User: The target is glycerol acyltransferase from Oceanospirillales.

Target sequence: MHSTIFDSPFLKPALRRLCRKFLQAKGWQLDFSAIEGVDKGVLIGAPHTSNWDLPYALMLGFSQDMPIYWMGKVQIFKFPFRSLMMWLGGIPIDRSKSLNVVTQAASQFNNAEQLYLVIAPEGTRSQVDEWKTGFYHIAHQANVPILPAYIDWKTRQAGIYRSFSTTGNAEKDIAEIKSLYGDLLLRHKGNKY

Starting minibinder sequence: SERERILRFLERHKRIIFAFLEELLREARSERRRERVRRIREKKSRRFERAFEIVRRARDLGEAREFAFEAVFFLYMILYVEYMNIEED

The predicted pose of the binder on its target:
Amino acid sequence: MHSTIFDSPFLKPALRRLCRKFLQAKGWQLDFSAIEGVDKGVLIGAPHTSNWDLPYALMLGFSQDMPIYWMGKVQIFKFPFRSLMMWLGGIPIDRSKSLNVVTQAASQFNNAEQLYLVIAPEGTRSQVDEWKTGFYHIAHQANVPILPAYIDWKTRQAGIYRSFSTTGNAEKDIAEIKSLYGDLLLRHKGNKY
Amino acid sequence: SERERILRFLERHKRIIFAFLEELLREARSERRRERVRRIREKKSRRFERAFEIVRRARDLGEAREFAFEAVFFLYMILYVEYMNIEED
């Protein structure tokens, strides 16, 4: 993995303190106890409702000492943002070459001692009626758990429900993961801004 | 000096952010988009001016370095949101 802001011994403690202070000042309540003993995983964030989702994922990652990596379309890695986005954990993915995207992503876990790959299962800030399955196959191929993360903007609660080990039955496993979110997914259908 | 290194760090990131904003202005096809980008540029200019002043006057340079990194981080996070909001329109 390329070096990121999470690898800086000087920036990491400063940003941890800043992010904890900011989240506390905004009234966020956090529960990340589910990552205890889990050094690698596919971190899914749902529902995806705002361009603030990525900044908050990074701030939560700093607040919890979780090195965050995320995949983005190659166009957001254009000048002048390429170095910054990669430093913030961004991995450029060319989705026009759909073959091997799962294998490319899964292989990232082989070269890291600690890695949380953030994926939005909806793919966009659309309704959550249909999840893409790429996150599941990445986790299964890499033999890492799925970490269903939530951000509830109404109640200011964020965290991870539990560590989820894939069984190979994607349809059943994804349905079980969705059930962890419960009414949170339903509440977002009516609040588009 | 350490203060000079911190000031150069702020200047480097100011140059990066303003180069991006100038590119957005050059590419803008409407006055509405140009005005949104100018407003962002004004906000960033004021925030950098305040950050330079804080570092120039700081007595504790360890605190000044920490402040500068935090300010640049927050500036980039807000810029990301501002940019994505513009691209959605």

Every structure and binding effect discussed here is computed, with nothing measured. The first step changes the binder's E to L at position 70, M to Q at 84 and N to K at 85. What happens?

Reply: Together they are predicted to destabilize the complex. In the starting design, all lie on helix 3: E70 rests against target L18, while M84 touches target N51 and N85 hydrogen-bonds to it. The variant cannot be placed reliably, and no single mutation can be blamed. The starting design remains the template, the best so far.

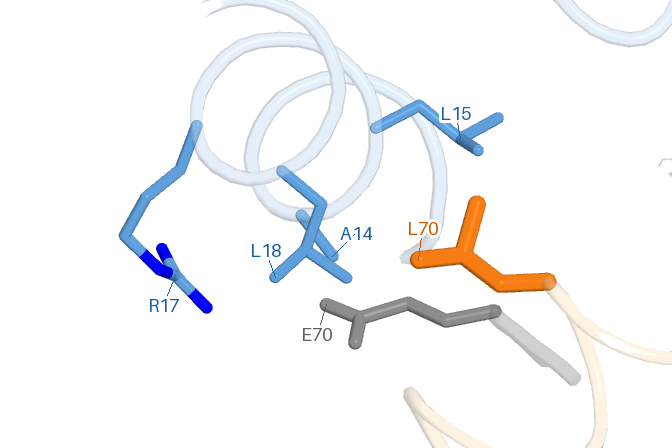
E to L at position 70, with the old side chain gray, the new one orange, and target A14, L15, R17 and L18 blue. The close-ups each come from a single predicted structure, whose polar contacts are dashed; the discussion ignores those that don't recur across predictions.

User: What about E to W at position 70 alone?

Reply: This is also predicted to destabilize the complex, so E70 stays. Tryptophan may be too bulky beside target L18, though its contacts are too uncertain to tell.

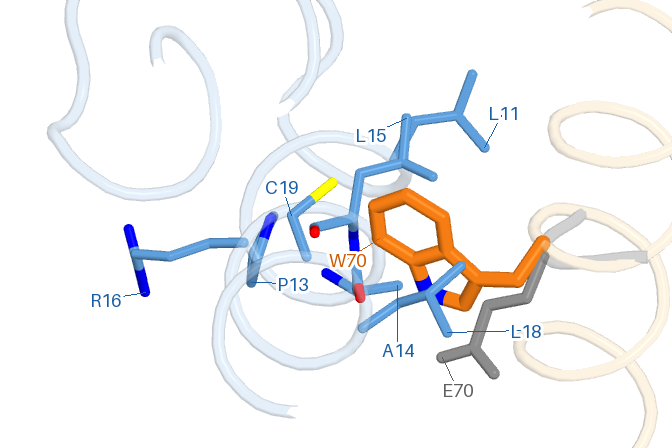
E to W at position 70, overlaid on the template's pose, with target L11, P13, A14, L15, R16, L18 and C19.

User: And M to W at position 84?

Reply: The prediction is a less stable complex, and the template keeps M84. Flexible methionine fits against target N51, where a rigid ring system might not. Without a dependable placement for the variant, that is only an inference.

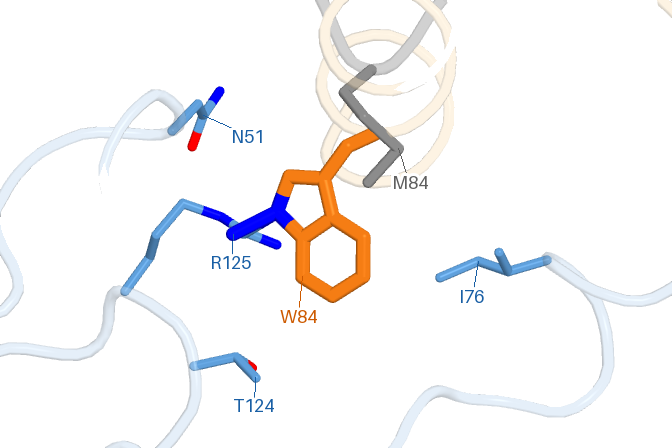
M to W at position 84, with target N51, I76, T124 and R125.

User: How about Y to L at position 80, V to L at 81 and E to Q at 88?

Reply: The combination is predicted to destabilize the complex and is dropped. On helix 3, Y80 meets target L54 and P55, V81 meets target N51 and W52, and E88 hydrogen-bonds to target N51 and forms a salt bridge with target R125. Losing the ring or the charge could matter, as could crowding at 81, but the new contacts are unresolved.

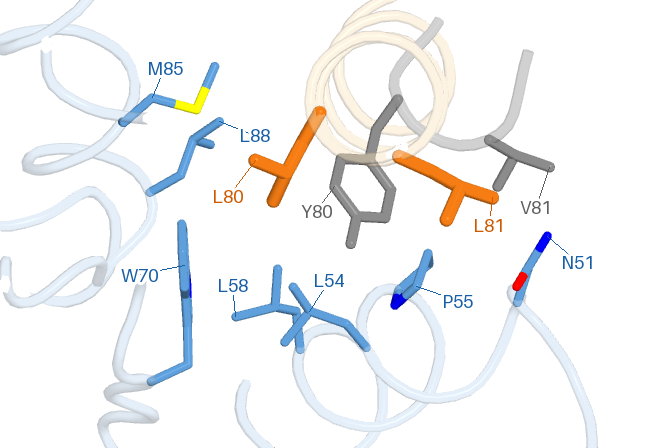
Y to L at position 80 and V to L at 81, with target N51, L54, P55, L58, W70, M85 and L88.

User: What does R to E at position 59 do?

Reply: Predicted stability is essentially unchanged, and the template stands. Neither side chain holds a lasting contact with the target from this binder loop, which probably explains why reversing the charge matters so little.

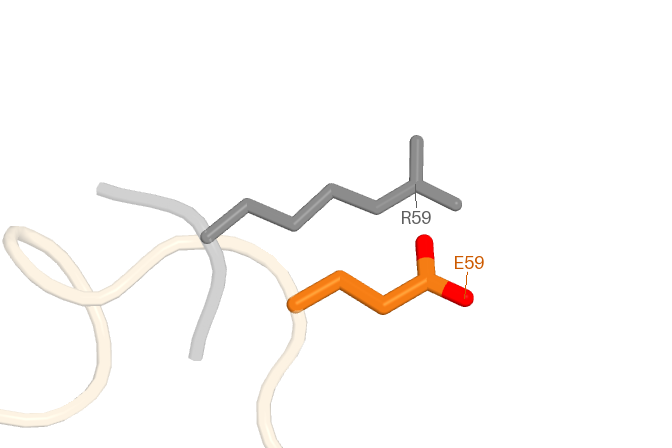
R to E at position 59, with no target residue near enough to draw.

User: And E to D at position 88?

Reply: This mutation is predicted to stabilize the complex, and it enters the template. Aspartate keeps both the hydrogen bond to target N51 and the salt bridge with target R125, so the contacts alone don't explain the gain. The shorter side chain may give up less freedom in making the same interactions.

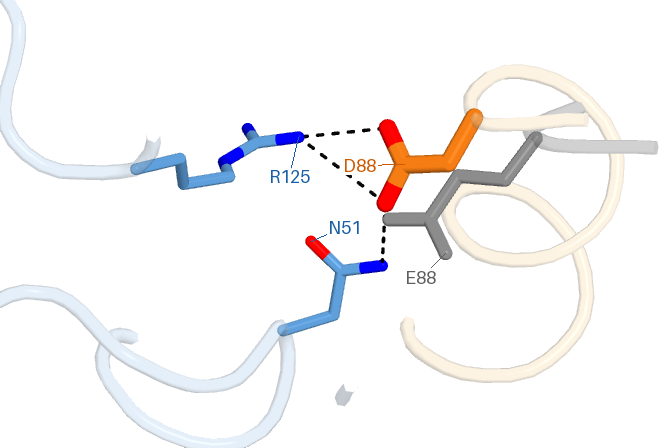
E to D at position 88, with target N51 and R125.

User: What follows from L to A at position 24, F to D at 74 and M to R at 77?

Reply: They are predicted to destabilize the complex greatly and are discarded. Binder F74 lies against target L18 and F22, and binder M77 against target P55, L58 and L88. L24, on helix 1, has no persistent contact at this stage. Burying charges on such an oily surface is plausibly costly, but the mutations are not separated and the variant's placement is uncertain.

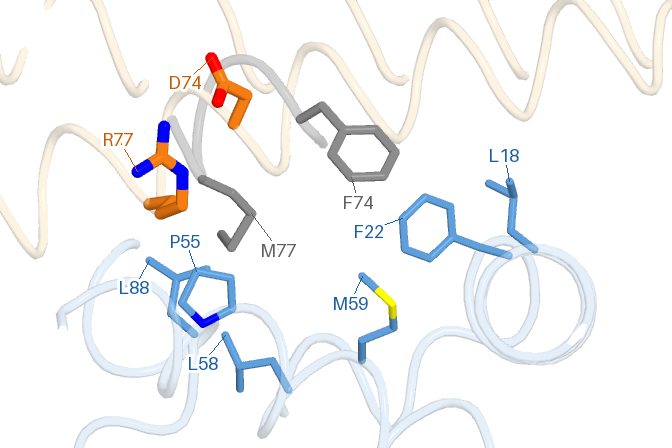
M to R at position 77 and F to D at 74, with target L18, F22, P55, L58, M59 and L88.

User: How does I to L at position 86 fare?

Reply: It is predicted to stabilize the complex greatly, so L86 joins D88 in the template. Neither residue at this helix 3 position consistently touches the target. The new contacts appear on helix 1, where binder F9 reaches target F10 and L11, and binder F20 reaches target L84. Leucine suits a helix better than isoleucine and may help the bundle settle, though no direct contact explains the effect.

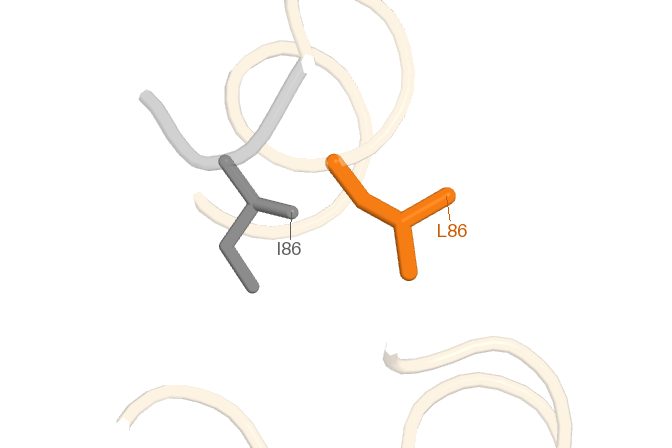
I to L at position 86, with no target residue within drawing range.

User: What about F to I at position 52?

Reply: The complex is predicted to be about as stable as before, so the template keeps F52. Neither side chain engages the target steadily from helix 2. Binder I78 loses its contact with target W52, apparently at little cost.

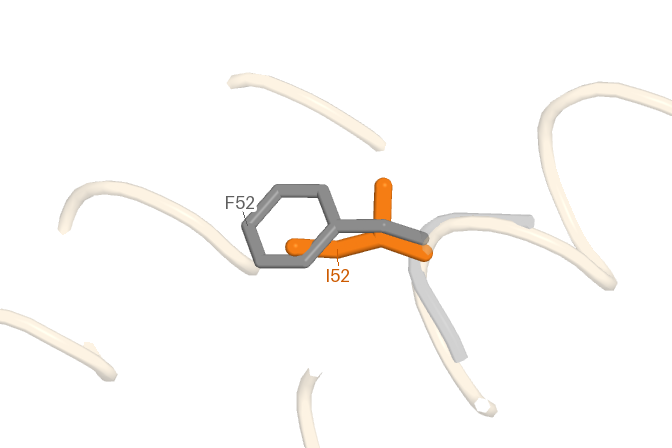
F to I at position 52, with no target residue close enough to show.

User: Suppose F to I at position 52 comes with V to I at 37 and F to L at 74?

Reply: This step is predicted to stabilize the complex, and all three mutations carry forward. Positions 37 and 52, on helix 2, make no sustained target contact. Binder F74 touches target L18, F22 and M59 in the outgoing template, whereas L74 has no regular partner.

Elsewhere, binder I6 gains target F10 and binder V72 gains target L11, while binder E66, E70 and I78 lose target K21, L18 and W52, respectively. A shift toward the target's hydrophobic F10 and L11 may outweigh those losses. No one mutation earns the credit, and the change at 52 is neutral alone.

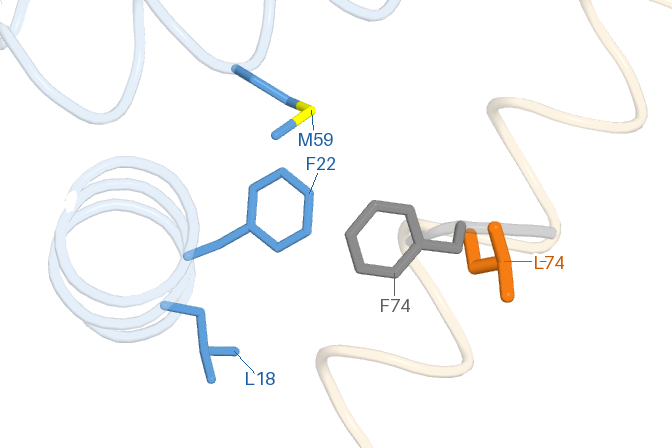
F to L at position 74, with target L18, F22 and M59.

User: What happens with Y to V at position 83?

Reply: A large destabilization is predicted, and Y83 stays. From helix 3, this tyrosine hydrogen-bonds to the backbone of target Q75 and I76 and nestles among target I76, K78, F81 and M85. The variant has no trustworthy placement, but valine lacks both the reach and the hydroxyl, which likely accounts for the loss.

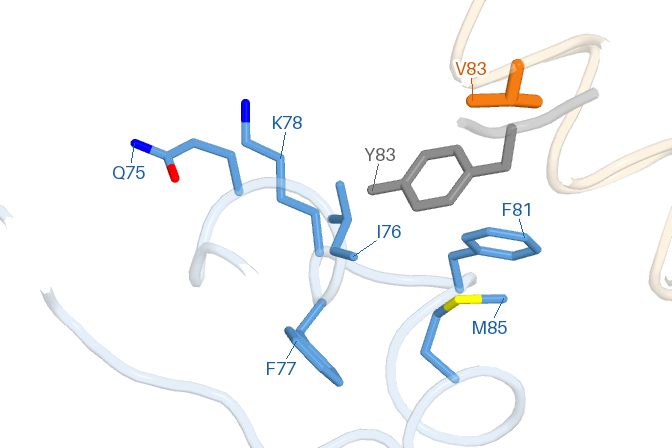
Y to V at position 83, with target Q75, I76, F77, K78, F81 and M85.

User: And F to Y at position 20, E to D at 66 and F to E at 69?

Reply: These are predicted to destabilize the complex severely, and none is kept. On helix 1, Y20 retains the contacts with target P80, F81 and L84 and adds a hydrogen bond to target S83. On helix 3, D66 keeps the salt bridge with target R17 but loses target L18, while E69 stays against target F10 and L11 but loses A14.

Binder I6, F9 and H13 also part from target F10, L11 and W87, respectively, although binder E70 gains target L18 and binder M77 gains target L88. The charge at 69, pressed against hydrophobic residues, is a plausible cause, but it is not tested alone.

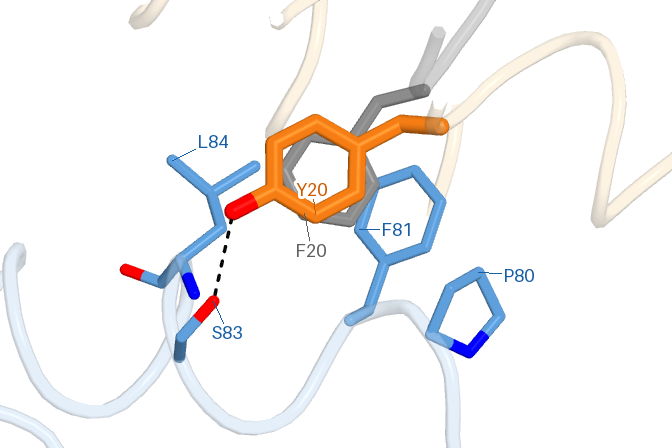
F to Y at position 20, with target P80, F81, S83 and L84.

User: What does Y to F at position 76 do?

Reply: It is predicted to destabilize the complex, leaving the template as it is. Like tyrosine, phenylalanine at this helix 3 site touches target L84 and W87. However, binder I6, H13 and V72 lose target F10, W87 and L11, respectively, while binder E66 regains its salt bridge with target K21. The hydroxyl may help seat the binder, though it shows no hydrogen bond to the target.

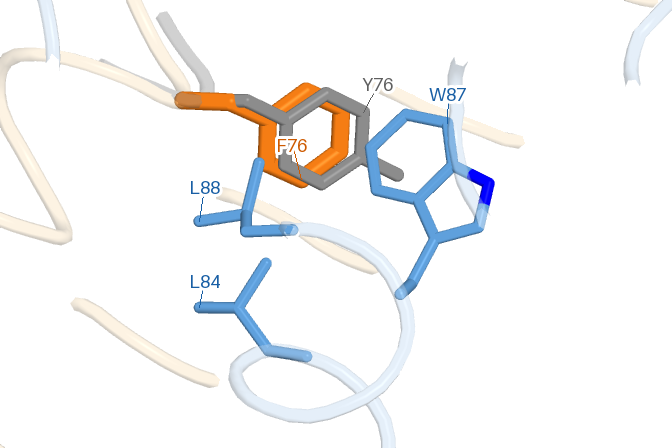
Y to F at position 76, with target L84, W87 and L88.

User: How about Y to D at position 83?

Reply: Aspartate is predicted to destabilize the complex greatly and is not adopted. Its contacts cannot be assigned with confidence. Like valine, it is probably too short to reach the backbone of target Q75 and I76, and it would bring a charge near target F81 and M85.

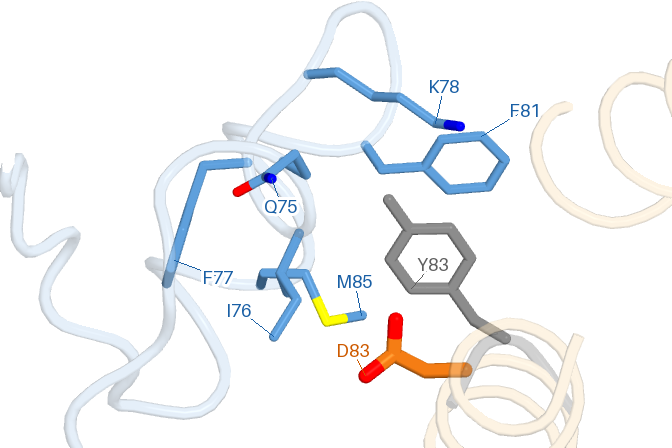
Y to D at position 83, overlaid on the template's pose, with target Q75, I76, F77, K78, F81 and M85.

User: And Y to I at position 76?

Reply: Predicted stability falls, so Y76 remains. Isoleucine keeps target L84 and W87 and adds L88. Binder F20 trades target P80 for M85, binder E66 and M77 gain target K21 and L88, respectively, and binder V72 loses target L11. Both replacements at 76 share that loss, suggesting that tyrosine supports an alignment the added contacts cannot make up for.

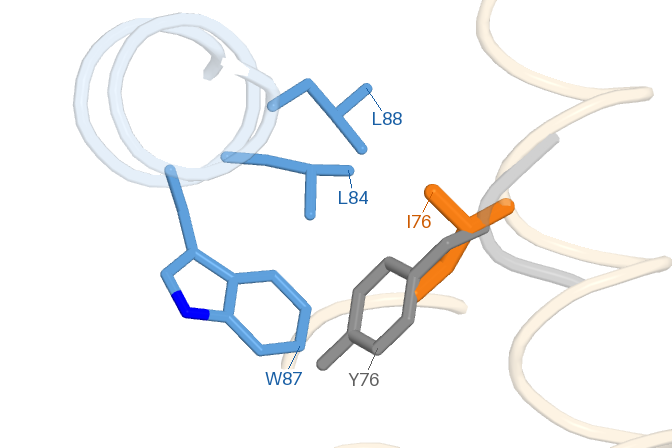
Y to I at position 76, with target L84, W87 and L88.

User: Which design comes out best overall?

Reply: The best carries V to I at position 37, F to I at 52, F to L at 74, I to L at 86 and E to D at 88. Its modelled interface is confident, and its complex is predicted to be far more stable than the starting one.

Final sequence: SERERILRFLERHKRIIFAFLEELLREARSERRRERIRRIREKKSRRFERAIEIVRRARDLGEAREFAFEAVFLLYMILYVEYMNLEDD

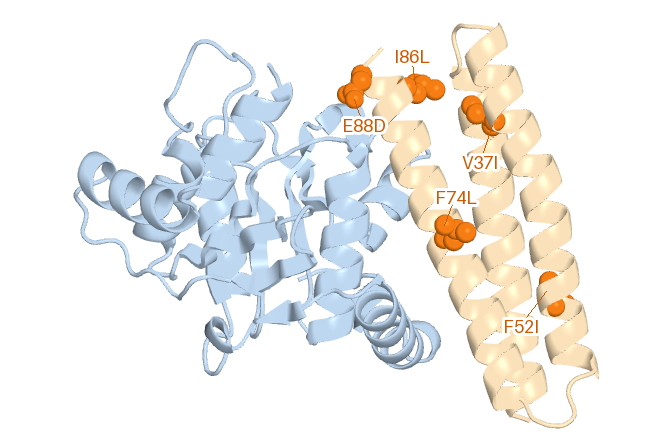
The whole final complex, with the target pale blue, the binder pale orange and the side chains that differ from the start as orange spheres.

User: What does this target want from a binder?

Reply: The predictions favor a broad hydrophobic face on helix 3. Binder F69 and V72 cover the area around target L11, F73 meets target L15, M59 and F62, and M77 and Y80 flank target P55. Helix 1 extends this face, with I6 and F9 on target F10 and F20 on target F81 and L84. Tyrosine is preferred over the alternatives tried at binder 76 and especially 83, where it combines ring packing with hydrogen bonds to the target backbone.

At the edges, the favored design pairs acidic E66 with target R17, and E27 and E87 with target K78. Around target N51 it places flexible M84 and hydrogen-bonding N85 and D88, though D88 no longer shows the salt bridge with target R125. Leucine is favored at binder 86 despite having no steady contact.

The predictions argue against tryptophan at binder 70 or 84 and short side chains at 83. From combined mutations only, they also disfavor charges at 69, 74 and 77, near the target's hydrophobic surface.